# Substitutions in an antibody Fv against the molybdopterin synthase sulfur carrier subunit

Our target was the bacterial molybdopterin synthase sulfur carrier subunit: MTAQVTIRYFASLRETAGVPSESFTTAAANARELYEQLSHRYGFKLEEKHLKLSINRSYQPFESTIKSGDEIAFIPPVSGG

The starting Fv, numbered sequentially along each chain, was: VH: EVQLVESGAEVKKPGSSVKVSCKASGDTSSGFKISWVRQAPGQGLEWMGGIISVDDTTNYAQKFQGRVTITADESTSTAYMELSSLRSEDTAVYYCARVVWFIADDDGGYDVMDVWGQGTTVTVSS VL: QSALTQPASVSGSLGQSVTISCTGSSSDLGGGNYFSWYQQHPGKAPNLMIYDTNRASGVSNRFSGSKSGNTASLTISGLQAEDEADYYCSSQTKDDKQVFGGGTKLTVL

Computed backbone of the complex, before any changes:
Amino acid sequence: MTAQVTIRYFASLRETAGVPSESFTTAAANARELYEQLSHRYGFKLEEKHLKLSINRSYQPFESTIKSGDEIAFIPPVSGG
Amino acid sequence: EVQLVESGAEVKKPGSSVKVSCKASGDTSSGFKISWVRQAPGQGLEWMGGIISVDDTTNYAQKFQGRVTITADESTSTAYMELSSLRSEDTAVYYCARVVWFIADDDGGYDVMDVWGQGTTVTVSS
Amino acid sequence: QSALTQPASVSGSLGQSVTISCTGSSSDLGGGNYFSWYQQHPGKAPNLMIYDTNRASGVSNRFSGSKSGNTASLTISGLQAEDEADYYCSSQTKDDKQVFGGGTKLTVL
């Protein structure tokens, strides 16, 4: 089963992806698999262990399941505005 | 809709410790970030520290470093704040607050305390 | 001594507007200078009113936030009796700690 989500990119992830956000359809079971898909697609250098994950503004583990309509942010280390 | 319920009021003697709990309900998600903020009688808000339950990342205000320990139990959606070596100056209301991460218009984001517990009164007296 | 400076008190008459300022006092603040505003009625927990320049859910459009450089402003228009409360600004330091201003007591005359 697939889910349609909104993905938000920040800092180096945004620069590498080339967009601030996208609507993305995925069969990934969880955010970990989703990040692996996106890393493969864009060549992200940051590993999961250096990221925080937000699903609908809430800090969540990468094992979190993904549902259609979710807003997903991969948060790199904070460097300020 | 998330609600935070804190443990009941405590009366403590100087030199002892207090541990306040903060249980989140109304949210089916397992992960959370909680900040602890205290307010002495007639005084302002003072941030003590916080925790991200996912990886137990903690951050403490310098003033409380060494006396405060913040922990989380994801399985019960509960955070705890323990303050040791209590003094009369630690008499205060202790709030927990859920922290969410907001996206700014630029390339950044920031934490916001969007839901607050009702507060736990801790009185330190002999 | 707070890293954020607010006036201790402000006052205004019913129906008027007031503005409460909040100024960061150091380079310790995060680079984006994101300020939040909390309202606290006596004996109650604080409530989020403004995050950066946006109103929190359910907050009246009489409340607005703005910022310029290291200064944030909370403006309350059409003052009502229930607006009488303490107001705190908050921001985030570069090392991801939160700080509060000293608070401003708003009196509605």

Every structure and binding outcome here came from prediction, and none was measured.

1. We began with heavy Lys33Val, whose predicted binding strength seemed about level with that of the starting design, our reference. In CDR-H1, the lysine had rested against target Tyr59. The shorter valine only grazed target Tyr59 and Val78, and the antibody sat in a different pose, so the tie did not show that valine could do the lysine's job. Lysine stayed.

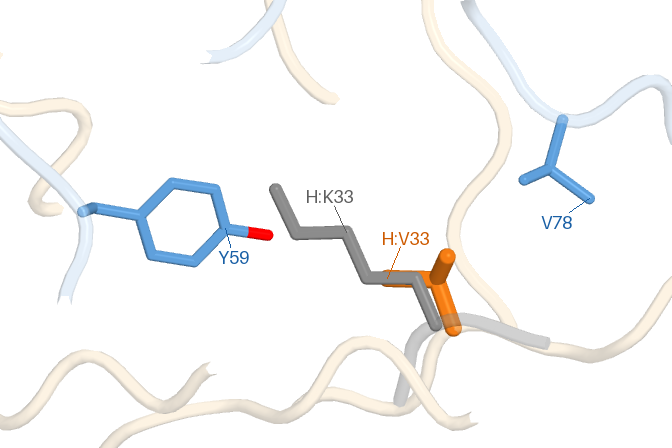
Heavy Lys33Val near target Tyr59 and Val78, with the old binder laid onto the new pose, the old side chain in gray, the new in orange and target residues in blue. Each close-up shows one of several predicted models, with close polar atoms joined by dashes; the description keeps to bonds found in a majority of the models.

2. In comparison to the reference, the binder carrying heavy Asp111Trp showed a loss of predicted affinity. This CDR-H3 aspartate had hydrogen-bonded to target Tyr59, whereas the tryptophan variant could not be placed reliably on the target. A carboxylate is a good partner for a tyrosine hydroxyl, and a bulky indole probably could not stand in for it.

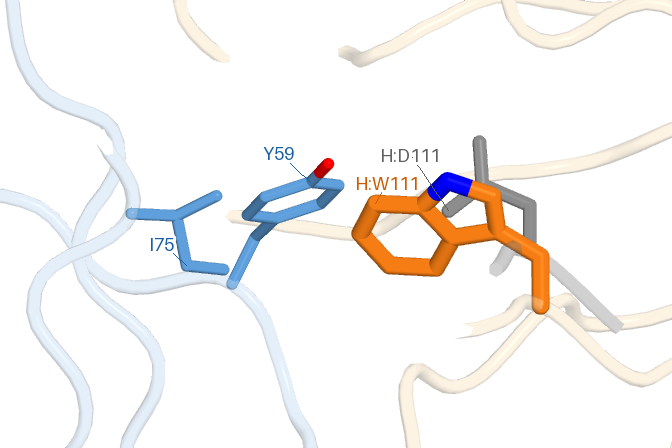
Heavy Asp111Trp with target Tyr59 and Ile75.

3. For heavy Phe32Tyr, binding was expected to be weaker than the reference's. The CDR-H1 phenylalanine had only brushed target Tyr59, yet adding a hydroxyl left the pose uncertain. So faint a contact did not explain the loss, though the ring may have helped support its own loop.

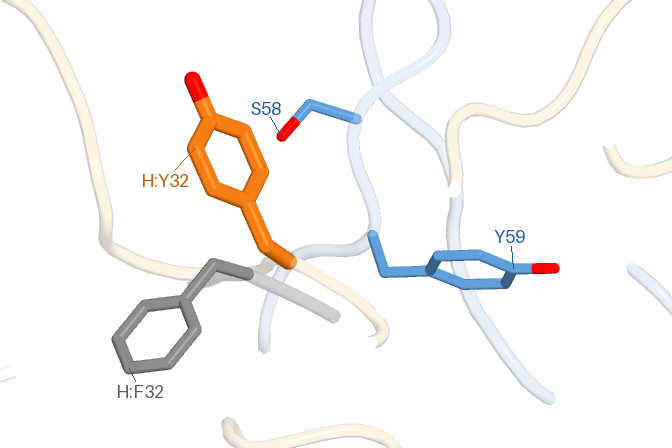
Heavy Phe32Tyr beside target Ser58 and Tyr59.

4. Modelled binding strength for heavy Val100Asp seemed lower than for the reference. The valine, in CDR-H3, had packed against target Arg57, and with aspartate no dependable pose emerged. You might think an acid would suit an arginine, but arginine also offers a hydrocarbon stem, and nonpolar packing may have mattered more here.

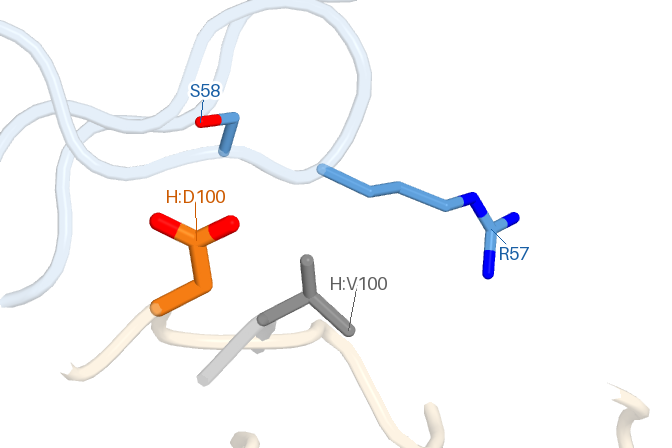
Heavy Val100Asp with target Arg57 and Ser58.

5. Compared with the reference, the binder carrying heavy Ile52Leu showed a gain in predicted affinity, and it became the new reference. At this CDR-H2 position, both isomers lay against target Lys52 and Tyr59, while the salt bridge from heavy Asp55 to target Lys52 dropped out after the change. Moving the side chain's branch point may have eased the fit, but the contacts alone did not account for the gain.

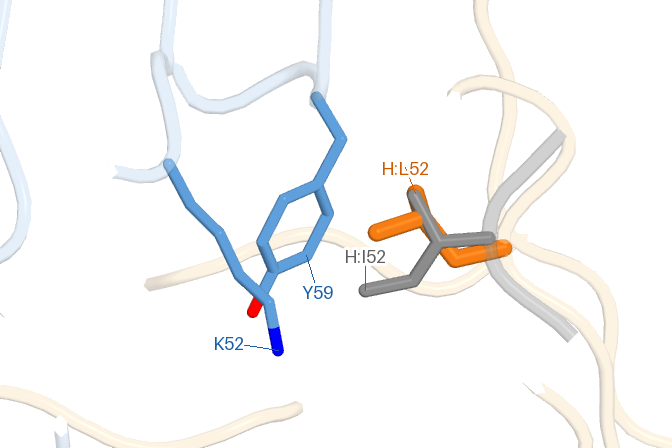
Heavy Ile52Leu next to target Lys52 and Tyr59.

6. For heavy Asp111Gln, we expected binding far weaker than the reference's. The aspartate had both hydrogen-bonded to target Tyr59 and packed against it, and glutamine left no trustworthy pose. Glutamine can form hydrogen bonds too, so together with the tryptophan result this suggested a need for aspartate's charge, its short reach, or both.

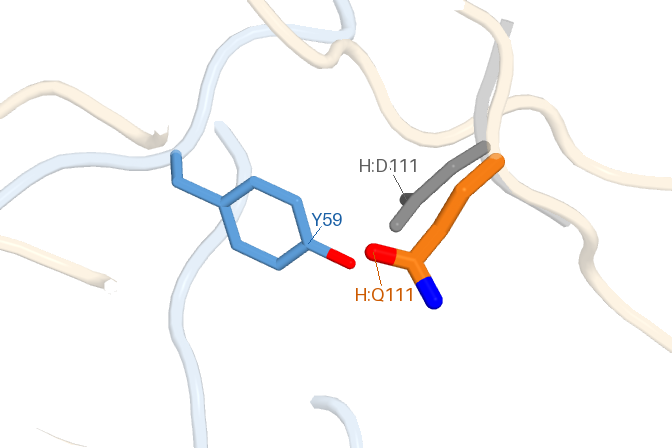
Heavy Asp111Gln with target Tyr59.

7. Computed binding strength for heavy Val54Pro seemed far lower than for the reference. This CDR-H2 valine had sat against target Gln60 and Pro61, and the proline variant had no clear placement. Proline restricts the backbone and removes its amide hydrogen, so it may have distorted the loop as well as the packing.

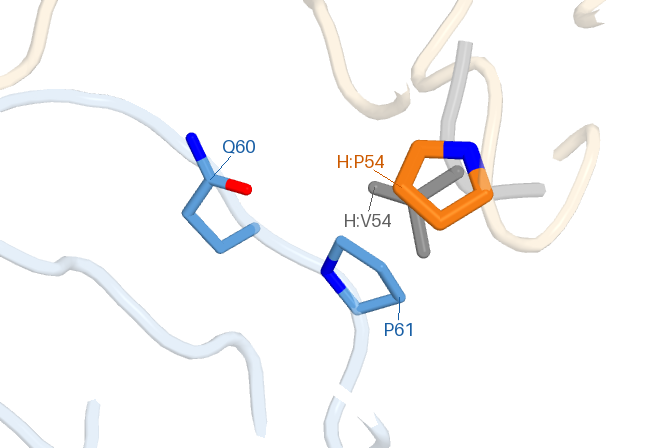
Heavy Val54Pro beside target Gln60 and Pro61.

8. Against the reference, the binder carrying heavy Lys33Leu showed a large loss of predicted affinity. Where lysine had leaned on target Tyr59, leucine gave no reliable pose. Valine had tied earlier, but in a different pose and before the change at heavy position 52. Perhaps this particular arrangement suited lysine's long, flexible chain better than a branched one.

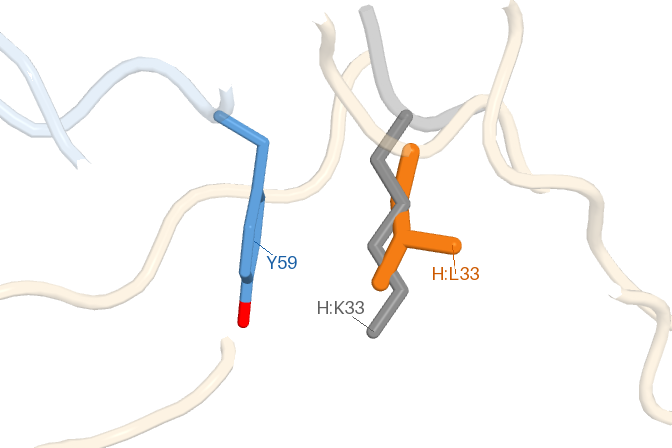
Heavy Lys33Leu near target Tyr59, with the variant laid onto the earlier design's pose.

9. For heavy Gly31Leu, binding was expected to be weaker than the reference's. The CDR-H1 glycine had made a backbone hydrogen bond to target Gln60. Leucine found no lasting contact, and heavy Val54 also lost its packing against Gln60. Adding a side chain seemed to disturb the hold that both loops had on that target residue.

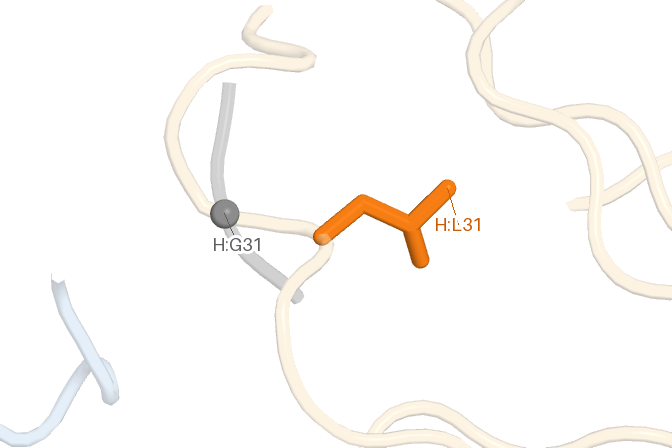
Heavy Gly31Leu, with the old binder laid onto the new pose and no target residue close enough to draw.

10. Predicted binding strength for heavy Val100Trp seemed far lower than for the reference. The valine's contact with target Arg57 gave way to a complex that could not be modelled with confidence. Since an acid and a large aromatic had both fared worse, the likeliest reading was a snug site for a small nonpolar side chain.

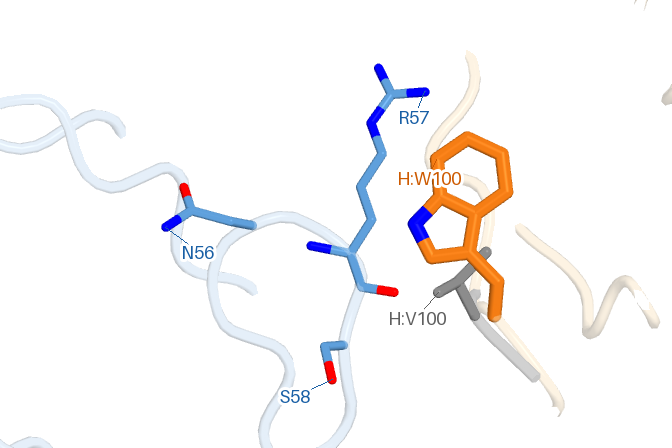
Heavy Val100Trp with target Asn56, Arg57 and Ser58.

11. In comparison to the reference, the binder carrying light Gly32Lys showed a gain in computed affinity, and the substitution was carried forward. Neither residue at this CDR-L1 position touched the target consistently, so the contacts offered no explanation. Replacing a flexible glycine might have steadied the loop.

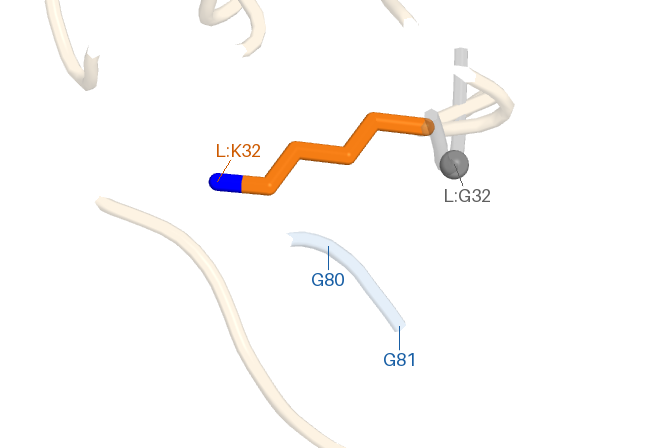
Light Gly32Lys with target Gly80 and Gly81.

12. For heavy Gly31Ser, we expected weaker binding than the reference's. The glycine's backbone hydrogen bond to target Gln60 disappeared, and serine merely skimmed target Tyr59, Gln60 and Pro61. Heavy Ser29 picked up a hydrogen bond to that glutamine, apparently without making up the difference. With both leucine and serine falling short, this position probably relied on glycine's small size or backbone freedom.

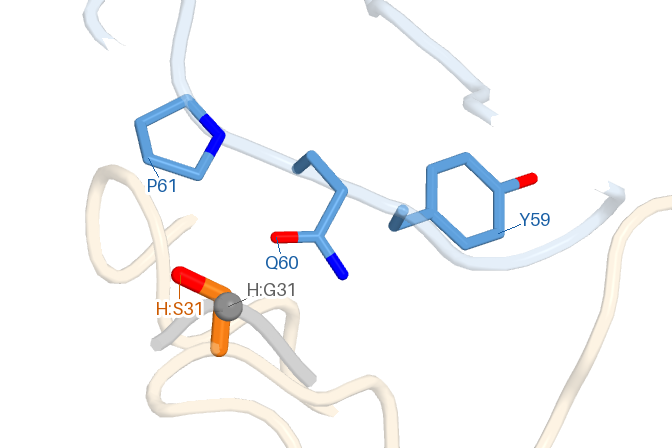
Heavy Gly31Ser near target Tyr59, Gln60 and Pro61.

13. Modelled binding strength for heavy Phe102Gly seemed higher than for the reference, and this variant took its place. The CDR-H3 phenylalanine had packed against target Arg57. Glycine made no persistent contact, and neighbouring heavy Trp101 lost its packing on target Ala73. Lost contacts could hardly explain a gain, but the loop may have relaxed without the ring.

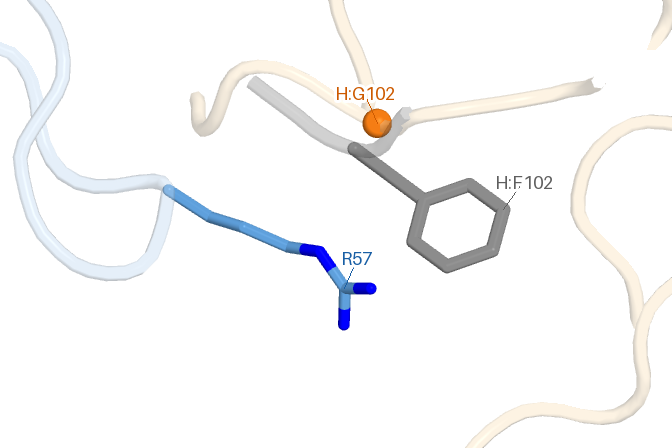
Heavy Phe102Gly beside target Arg57.

14. Relative to the reference, the binder carrying heavy Ile103Tyr showed a gain in predicted affinity, and the tyrosine was kept. In CDR-H3, isoleucine had packed against target Arg8 and Phe10, and tyrosine held those contacts while reaching target Arg57 and Glu71. Meanwhile, heavy Asp107 traded its salt bridge with target Arg14 for packing on target Pro20. A longer aromatic side chain with a polar tip plausibly suited this patch of aromatic and charged residues.

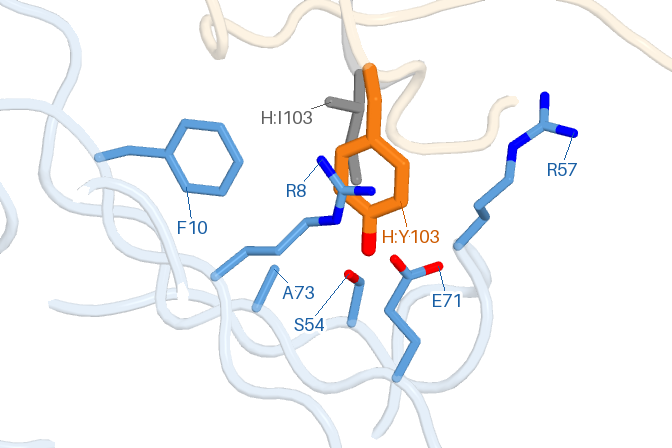
Heavy Ile103Tyr among target Arg8, Phe10, Ser54, Arg57, Glu71 and Ala73.

15. For light Lys32Tyr, binding was expected to be about on par with the reference's, and lysine remained. Tyrosine, like lysine, made no steady contact with the target. That such different residues tied suggested the earlier gain owed more to replacing glycine than to adding a positive charge.

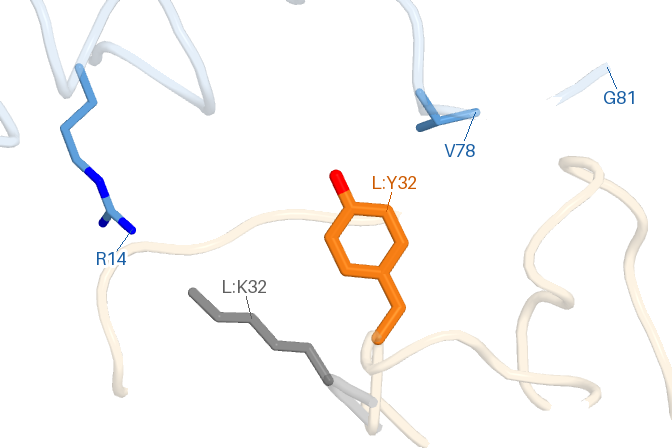
Light Lys32Tyr with target Arg14, Val78 and Gly81.

16. Computed binding strength for heavy Gly108Met seemed far lower than for the reference. The CDR-H3 glycine had lightly touched target Phe10 and Arg14, and methionine made only glancing contact with target Phe10, Ala11, Ile75, Pro76 and Val78. Heavy Tyr103 gained a hydrogen bond to target Glu71, and heavy Asp111 gained packing on target Tyr59. Heavy Asp107 left target Pro20 and formed a backbone-to-backbone hydrogen bond with target Ala11. These mostly added contacts did not explain the loss, though making room for methionine may have strained the loop.

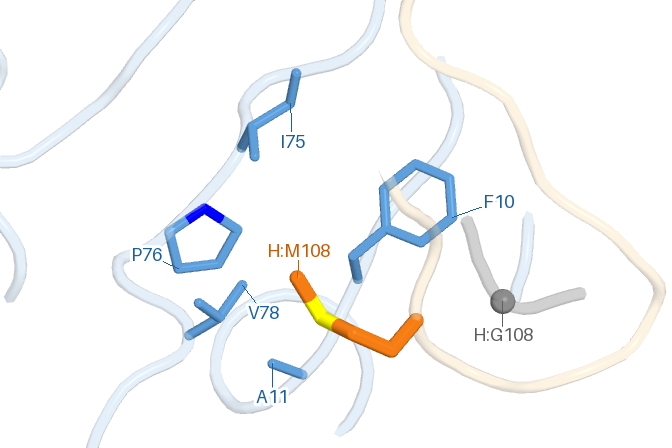
Heavy Gly108Met near target Phe10, Ala11, Ile75, Pro76 and Val78.

The best design overall carried heavy Ile52Leu + Phe102Gly + Ile103Tyr and light Gly32Lys, and it was predicted to bind far better than the start, with a confidently modelled interface. Its sequence was: VH: EVQLVESGAEVKKPGSSVKVSCKASGDTSSGFKISWVRQAPGQGLEWMGGILSVDDTTNYAQKFQGRVTITADESTSTAYMELSSLRSEDTAVYYCARVVWGYADDDGGYDVMDVWGQGTTVTVSS VL: QSALTQPASVSGSLGQSVTISCTGSSSDLGGKNYFSWYQQHPGKAPNLMIYDTNRASGVSNRFSGSKSGNTASLTISGLQAEDEADYYCSSQTKDDKQVFGGGTKLTVL

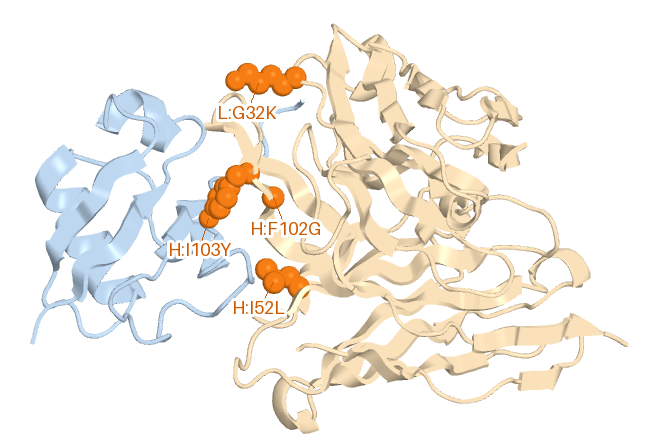
The whole final complex, with the target in pale blue, the binder in pale orange and the side chains that differ from the start as orange spheres.

So what did this target want? The predictions favored a heavy-chain grip on the target loop from Arg57 to Pro61. Heavy Lys33, Leu52 and Asp111 gathered around target Tyr59, heavy Gly31 and Val54 met target Gln60, and heavy Val100 lay on target Arg57. Heavy Trp101, which was never varied, bonded backbone to backbone with that arginine and packed against target Phe10, Tyr59 and Ile75, while heavy Tyr103 spanned target Arg8, Phe10, Arg57 and Glu71. Around this core, the heavy Asp55 salt bridge to target Lys52 was back in the final model, heavy Asp106 and Asp107 made backbone hydrogen bonds to target Arg14, and light Asp96 rested on target Val78.

On the heavy chain, the predictions favored leucine at 52, compact valines at 54 and 100, tyrosine at 103, a short acid at 111 and, for this pose, lysine at 33. They preferred glycine to the alternatives tried at heavy 31, 102 and 108, but lysine or tyrosine at light 32. They disfavored a ring hydroxyl at heavy 32, leucine at heavy 33, proline at heavy 54, an acid or a large ring at heavy 100, and longer neutral residues at heavy 111. Extra contacts alone were no assurance of stronger predicted binding.